Nanobody edits against a DUF1330 protein

The target is a DUF1330 domain-containing protein from Cellvibrionaceae.

Target sequence: MSKNNQPAFLLVCGETTGAPMDPEYVKRSAPIAMQTGLMPIAIGEVGNQVEVLEGELPEGVGFVAIEQFPSMDALKEFYHSEQYQSAIPFRKDSFKINFLAAVDGLSQADLEARAKAAAELVE

Starting nanobody, numbered sequentially: QVQLQESGGGLVQPGGSLRLSCAASGRAEGAIASSWFRQAPGKEREFVAVAFLDDGSTFYADSVQGRFTVSRDDAKNTVYLQMNSLKPEDTAVYYCAITVLVYLGFFDFYWGQGTQVTVSS

Structure prediction before any mutation:
Amino acid sequence: MSKNNQPAFLLVCGETTGAPMDPEYVKRSAPIAMQTGLMPIAIGEVGNQVEVLEGELPEGVGFVAIEQFPSMDALKEFYHSEQYQSAIPFRKDSFKINFLAAVDGLSQADLEARAKAAAELVE
Amino acid sequence: QVQLQESGGGLVQPGGSLRLSCAASGRAEGAIASSWFRQAPGKEREFVAVAFLDDGSTFYADSVQGRFTVSRDDAKNTVYLQMNSLKPEDTAVYYCAITVLVYLGFFDFYWGQGTQVTVSS
């Protein structure tokens, strides 16, 4: 039986200031990102890789990103680690974060259960 | 654009050693690190080791600390993983990766194809 681990997603919405990213941010954040299983899923500039189809993004938003973790526990380990927290001051000159949110994903078992339930309703 | 090719995997007895190689061809703009990951059957891929390009600093997963050493040969554009004191728990497909800094300072990876390491009596 598969474990019911759900992936988790870090949703990022913000704007660049135009300043290049401080290498110290990368040096501090990358090892813990790798250890916790961070996988980039999407990164896009608004008006290029990101198209707003309906509604409005928060004012000033210039990019959107989605990063996946194997679980919410892994995502929280990454974000709350001493290593990542120490990196945050080094990104502030380059990023203005509008929001940074953690979202539970659906497990494969949950998706299969939802598909089965939906098929039963059609009958 | 960048291609990664691992080699050096095989069957080895517990306590033995292997050296994995990862040759890169092509260019990876924004490359900041070379790294190794592994995936055992039925498990998620896990971090093993990383070497940063700028200063050569290295980091290791706790499970391999003191037994594995990552190194680079810049002239050959090749990264190595020296694996000593191997245990059955080290059995996995080992992947090399190049970590790149992409737009906005986010990370991305270029992955190799993997090489099997089996530690068994």

All structures and binding outcomes here are computed rather than measured.

1. Problem: Binder Phe107, in CDR3, lies against Val26, Ser29, Ala30 and Ala33 of a target helix. What does Phe107Tyr do to engagement? Solution: Predicted engagement weakens, so the starting design remains the template for further edits. Tyr107 hydrogen-bonds to target Ser29 and keeps Ala30 but loses Val26 and Ala33. The new bond may not repay the lost nonpolar contact.

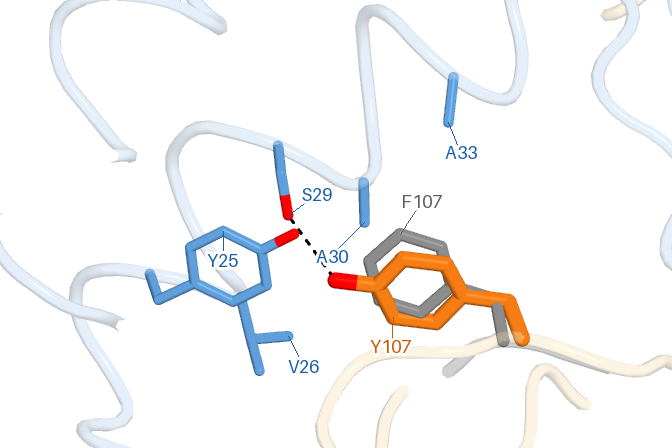
Phe107Tyr, with the old side chain gray, the new one orange, and target residues including Val26, Ser29 and Ala33 blue. Dashes in these pictures mark polar contacts in a single prediction; a bond that most other predictions lack is treated as absent in the text.

2. Problem: Binder Phe106, in CDR3, meets Val12, Ile43, Phe63, Ala65, Glu67 and Phe95 on the target's strands. Would you keep Phe106Tyr or drop it? Solution: Keep it; predicted binding improves, and this variant becomes the template. Tyr106 touches target Pro40, Ile43 and Phe63 and hydrogen-bonds to Glu67, whose carboxylate plausibly suits the hydroxyl. Binder Asp62 also gains a backbone hydrogen bond with target Gln35.

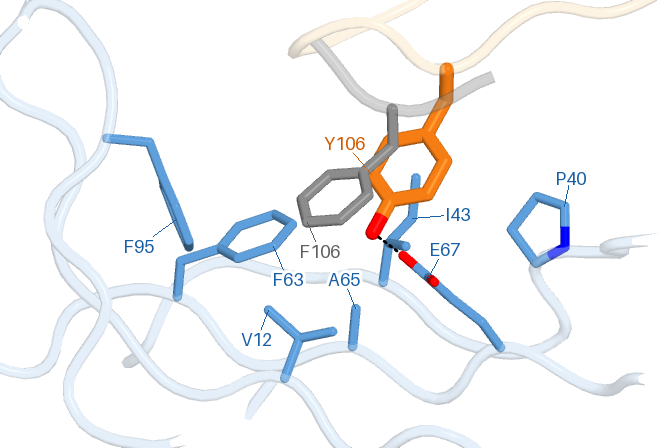
Phe106Tyr among target Pro40, Ile43, Phe63 and Glu67.

3. Problem: In CDR2, binder Asp55 forms a salt bridge with target Lys27. In CDR3, Tyr103 and Tyr106 touch target Ile43 and Phe63 and hydrogen-bond to Glu45 and Glu67, respectively. Is combining Asp55Tyr, Tyr103Val and Tyr106Trp worth it? Solution: Probably not; binding is predicted to fall sharply, and the template stays. The variant cannot be placed reliably, so its contacts are unknown. Removing those polar partners may matter, but no single edit can be blamed.

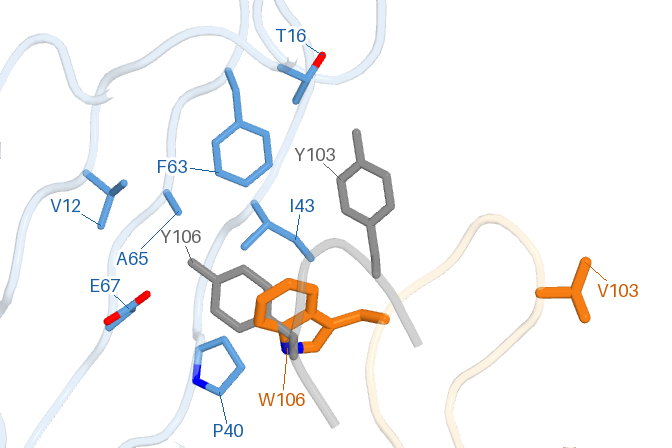
Tyr106Trp and Tyr103Val, overlaid on the earlier pose near target Ile43, Phe63 and Glu67.

4. Problem: Binder Ile32, in CDR1, grazes target Val26. In CDR3, Leu104 contacts target Thr16, Phe63 and Phe95, while Tyr106 hydrogen-bonds to target Glu67. Do Ile32Val, Leu104Gly and Tyr106Phe together tighten or loosen the complex? Solution: They tighten the modelled complex, and all enter the template. Val32 settles against target Val26, Gly104 makes little contact, and Phe106 regains target Val12, Ala65 and Phe95. Binder Ser35 and Phe52 add contacts along the target helix. Better packing may outweigh the lost hydrogen bonds to target Gln35, Glu45 and Glu67, though the edits' contributions cannot be separated.

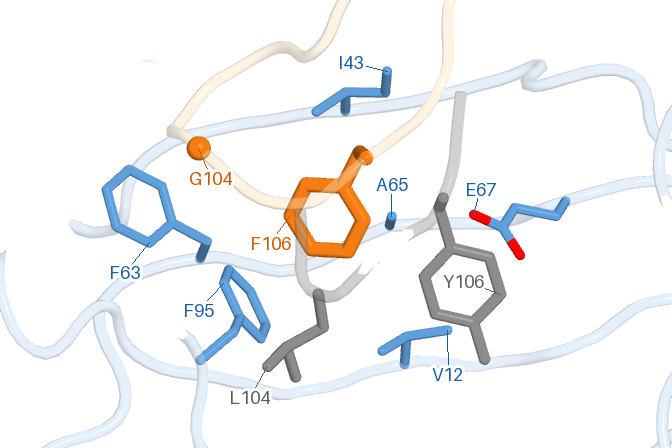
Tyr106Phe and Leu104Gly near target Phe63, Glu67 and Phe95, with the old binder overlaid on the new pose.

5. Problem: Binder Phe52, in CDR2, covers Val26, Lys27, Ala30 and Pro31 on the target helix. Is Phe52Trp bad news for binding? Solution: Yes, predicted binding declines, and Phe52 stays. Trp52 loses target Ala30, while binder Phe47 and Val50 lose target Met34. The larger ring may disturb how this face sits on the helix.

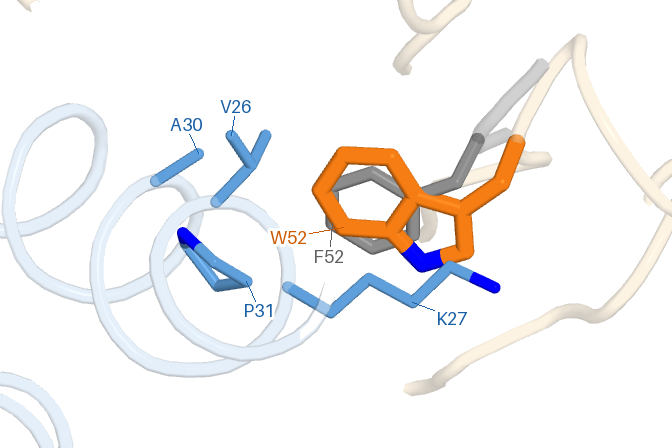
Phe52Trp beside target Val26, Lys27, Ala30 and Pro31.

6. Problem: Phe52Met puts a flexible chain in place of the binder ring covering that same helical patch. Is it an improvement or a regression? Solution: A predicted regression, so the template stands. Met52 retains only target Val26. Together with the tryptophan result, this suggests that the patch suits a flat ring of phenylalanine's size.

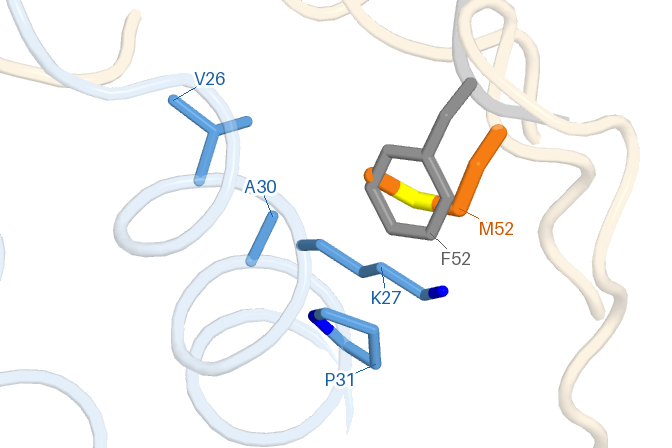
Phe52Met beside target Val26, Lys27, Ala30 and Pro31.

7. Problem: Binder Phe59, in CDR2, touches target Pro31 and Gln35. What does Phe59Tyr mean for engagement? Solution: Essentially no change is predicted, and the template keeps Phe59. Tyr59 holds target Pro31 but not Gln35, and its hydroxyl appears to find no partner.

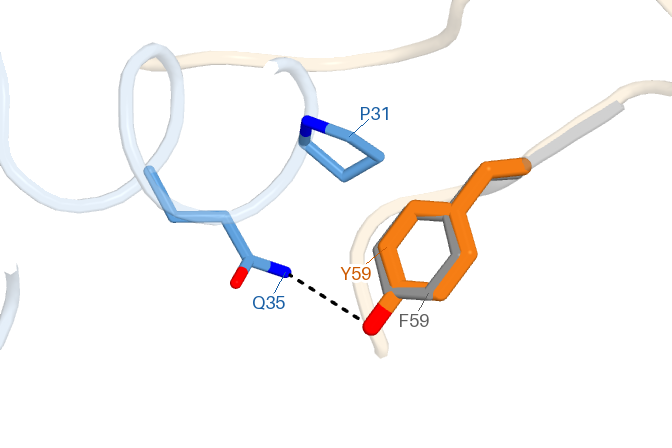
Phe59Tyr with target Pro31 and Gln35.

8. Problem: Binder Gly105, in CDR3, only brushes target Met21 and Phe95. Would you keep Gly105Tyr or drop it? Solution: Keep it; computed binding improves, making this the template. Tyr105 lies against target Met21, Tyr25, Arg91 and Phe95. Its ring probably fills space that glycine leaves empty, among neighbours whose rings and long side chains suit aromatic packing.

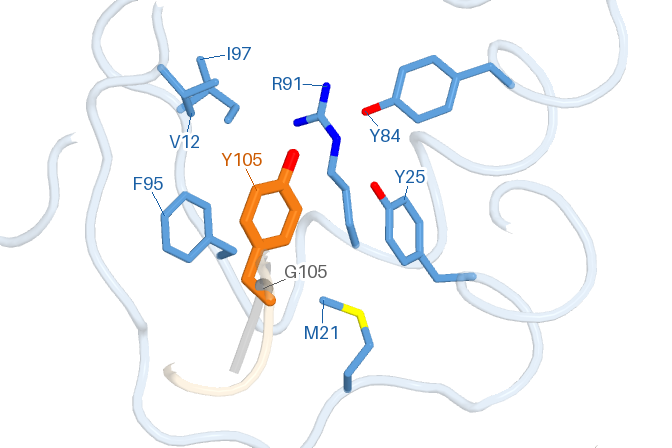
Gly105Tyr among target Met21, Tyr25, Arg91 and Phe95.

9. Problem: Next door, binder Gly104 scarcely reaches target Met21. Is Gly104Tyr worth making? Solution: Probably not; binding is predicted to fall, and Gly104 stays. Tyr104 reaches target Thr16, Gly18, Ala19 and Pro20, and binder Tyr105 gains a hydrogen bond to target Tyr84. These added contacts do not explain the decline. Glycine may permit a loop shape that larger residues strain.

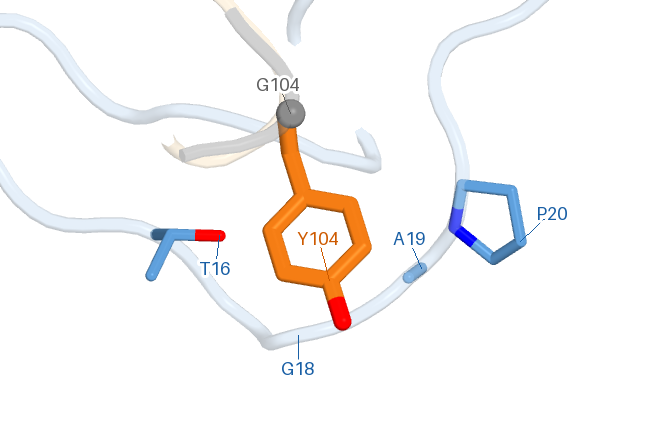
Gly104Tyr near target Thr16, Gly18, Ala19 and Pro20.

10. Problem: Binder Asp108, in CDR3, rests on target Pro40. Does Asp108Arg tighten or loosen the complex? Solution: It loosens the modelled complex greatly and is discarded. Arg108 hardly meets target Pro40, while binder Tyr103 and Phe109 lose target Gly44 and Pro40, respectively. A long, positively charged side chain may unsettle the surrounding loop.

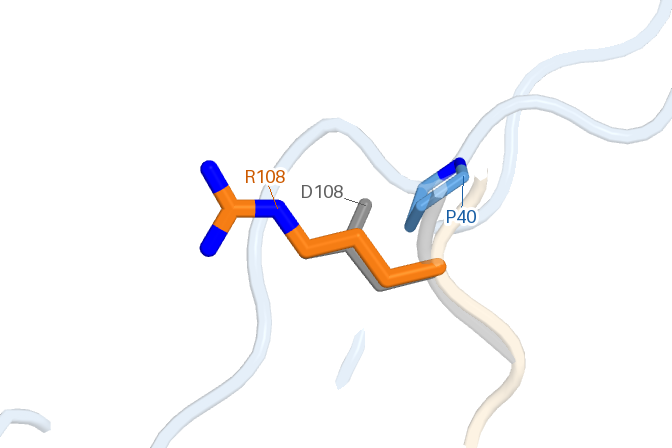
Asp108Arg beside target Pro40.

11. Problem: Binder Phe107 now touches target Tyr25, Val26, Ser29, Ala30 and Ala33. Is Phe107Tyr bad news on this template? Solution: Neither good nor bad in the prediction, so Phe107 stays. Tyr107 loses target Val26 but keeps the others, hydrogen-bonding to Ser29 and the Ala30 backbone. It preserves more packing than in variant 1, which may explain why the same edit is tolerated here.

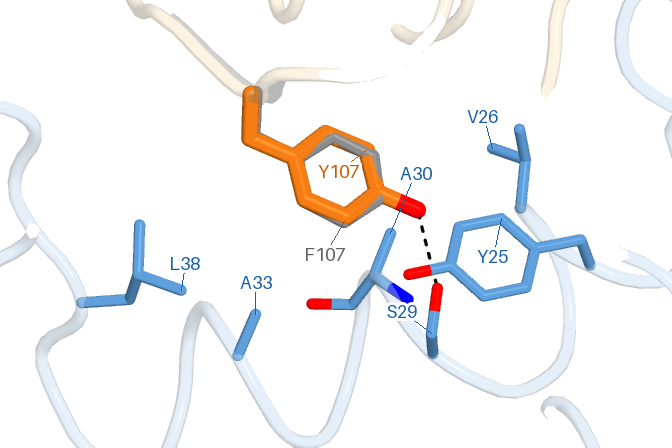
Phe107Tyr along target Tyr25, Ser29, Ala30 and Ala33.

12. Problem: Binder Phe106 sits among target Val12, Ile43, Phe63, Ala65 and Phe95. Is Phe106Leu an improvement or a regression over the template? Solution: A regression in predicted binding, and it is not adopted. Leu106 reaches only target Phe63 and Ala65. Leucine is hydrophobic but seems too small to span this surface.

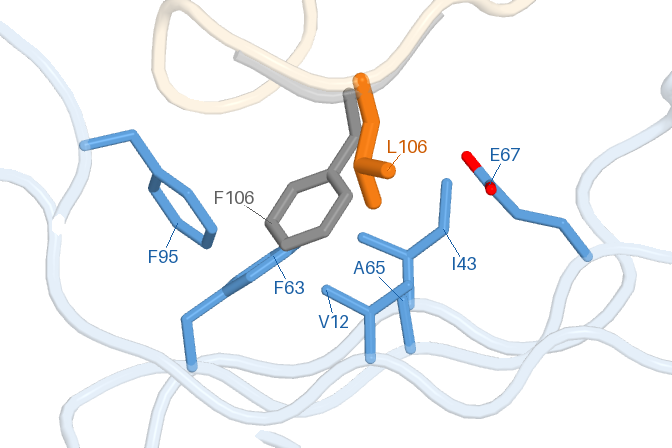
Phe106Leu among target Val12, Ile43, Phe63, Ala65 and Phe95.

13. Problem: Asp108Gly removes the binder side chain that rests on target Pro40. What follows for engagement? Solution: Predicted engagement is about the same, and the template is unchanged. Gly108 only skims target Pro40, and binder Phe107 loses target Val26. Aspartate thus appears dispensable, suggesting that arginine's penalty comes from its own bulk or charge.

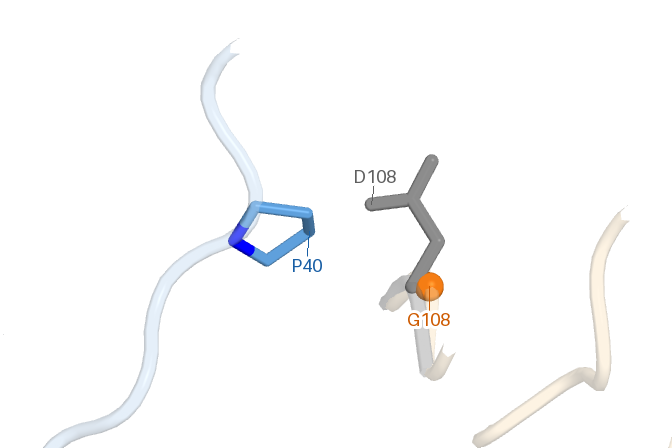
Asp108Gly beside target Pro40.

14. Problem: Binder Phe107 lines the target helix from Tyr25 to Ala33. Would you keep Phe107Trp or drop it? Solution: Drop it; predicted binding suffers badly. Trp107 keeps target Ser29 and Ala30 and reaches Leu38, but loses Tyr25, Val26 and Ala33. The fused rings are probably too large to lie where phenylalanine does.

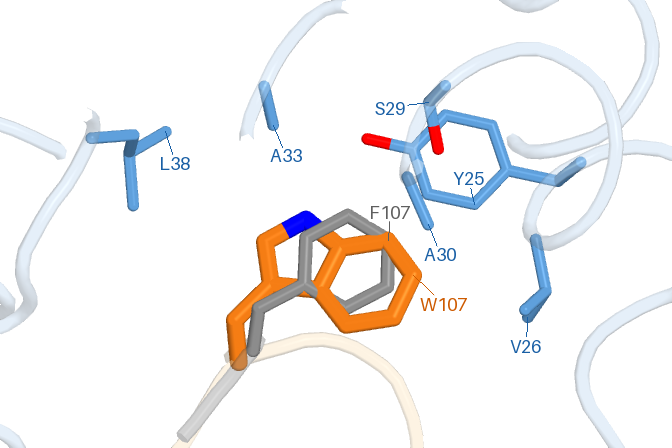
Phe107Trp near target Tyr25, Ser29, Ala30 and Leu38.

15. Problem: Binder Gly104 grazes target Met21, Tyr105 nestles among target Met21, Tyr25, Arg91 and Phe95, and Asp108 meets target Pro40. Are Gly104Leu, Tyr105Gly and Asp108Ser worth making together? Solution: Probably not; a large loss of binding is predicted, and the template stays. Leu104 contacts target Thr16 and Phe95, but Gly105 and Ser108 make only faint contact, and binder Val50 and Thr99 lose target Met34. Variant 8 suggests that removing Tyr105 contributes, although its share is not isolated here.

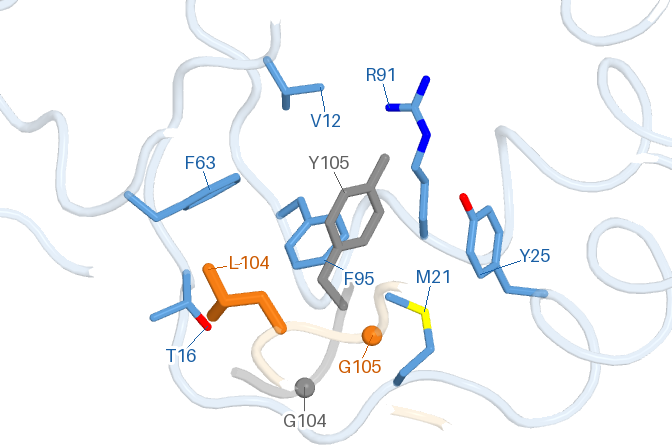
Tyr105Gly and Gly104Leu near target Thr16, Met21, Tyr25 and Phe95.

16. Problem: Binder Phe106 spans the target's strands at Val12, Ile43, Phe63, Ala65 and Phe95. Does Phe106Ile tighten or loosen the complex? Solution: It loosens the modelled complex, so Phe106 stays. Ile106 retains only target Ile43 and Ala65, losing both aromatic partners. As with leucine, a smaller aliphatic chain apparently cannot match a ring's reach.

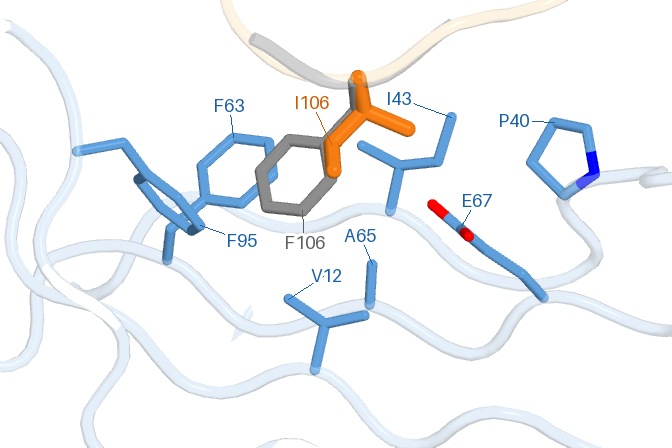
Phe106Ile among target Ile43, Phe63, Ala65 and Phe95.

17. Problem: Binder Thr99, near the start of CDR3, touches target Met34. Is Thr99Tyr bad news for binding? Solution: Yes, predicted binding drops steeply, and Thr99 stays. Tyr99 keeps target Met34 and adds Ala30. Binder Tyr105 gains target Thr16 and Ala19, while binder Asp54, Leu101 and Tyr103 lose target Pro23, Met21 and Gly44, respectively. Bulk at the loop's base may displace residues farther along.

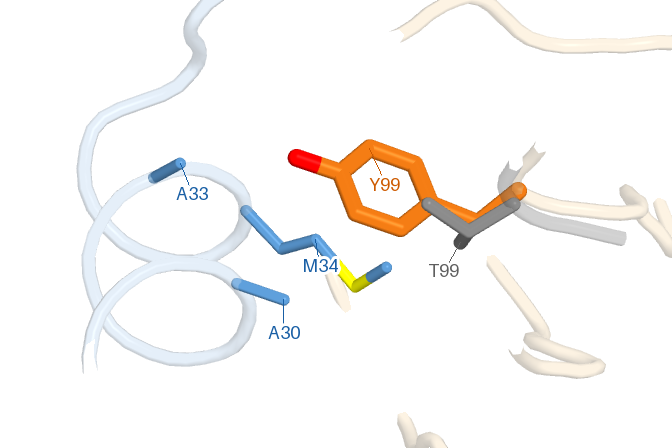
Thr99Tyr beside target Ala30, Ala33 and Met34.

The best design is variant 8, predicted to bind far better than the start, with a confidently modelled interface. It carries Ile32Val, Leu104Gly and Gly105Tyr, with position 106 back at its original phenylalanine.

Final sequence: QVQLQESGGGLVQPGGSLRLSCAASGRAEGAVASSWFRQAPGKEREFVAVAFLDDGSTFYADSVQGRFTVSRDDAKNTVYLQMNSLKPEDTAVYYCAITVLVYGYFFDFYWGQGTQVTVSS

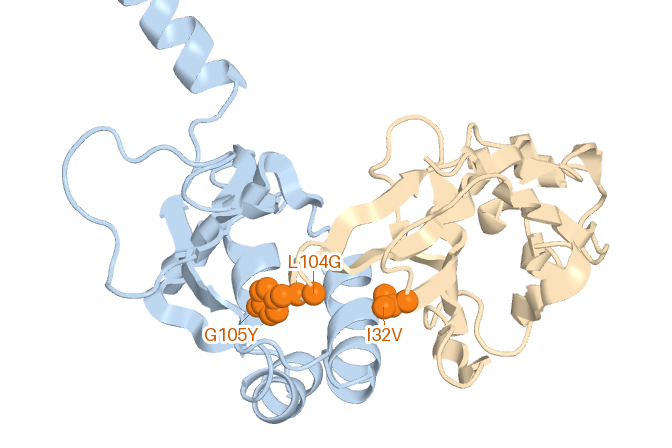
The final complex, with the target pale blue, the binder pale orange, and side chains that differ from the start as orange spheres.

The predictions favor a binder whose CDR3 presents a row of aromatic side chains. Tyr105 fills the space by target Met21, Tyr25, Arg91 and Phe95. Position 106 needs a ring against the target's hydrophobic strands: phenylalanine beats leucine and isoleucine, while tyrosine, which hydrogen-bonds to target Glu67, beats phenylalanine in the starting design and is untested in the final one. Position 107 favors phenylalanine against the helix, with tyrosine at best its equal.

Along that helix, the models also favor phenylalanine at binder position 52 and the compact threonine at 99. Binder Ser35, Phe37, Phe47, Val50 and Phe109 gather around target Met34, and binder Asp54 and Asp55 pair with target Lys27, though none of these is tested alone. Glycine is favored over tyrosine at binder position 104, whereas tyrosine at 59 and glycine at 108 make little difference.

The binder edits to avoid, by these predictions, are tryptophan at 52 or 107, methionine at 52, tyrosine at 99 and arginine at 108. Added bulk appears to help where it fills a vacant space, and to hurt where it disturbs packing already in place.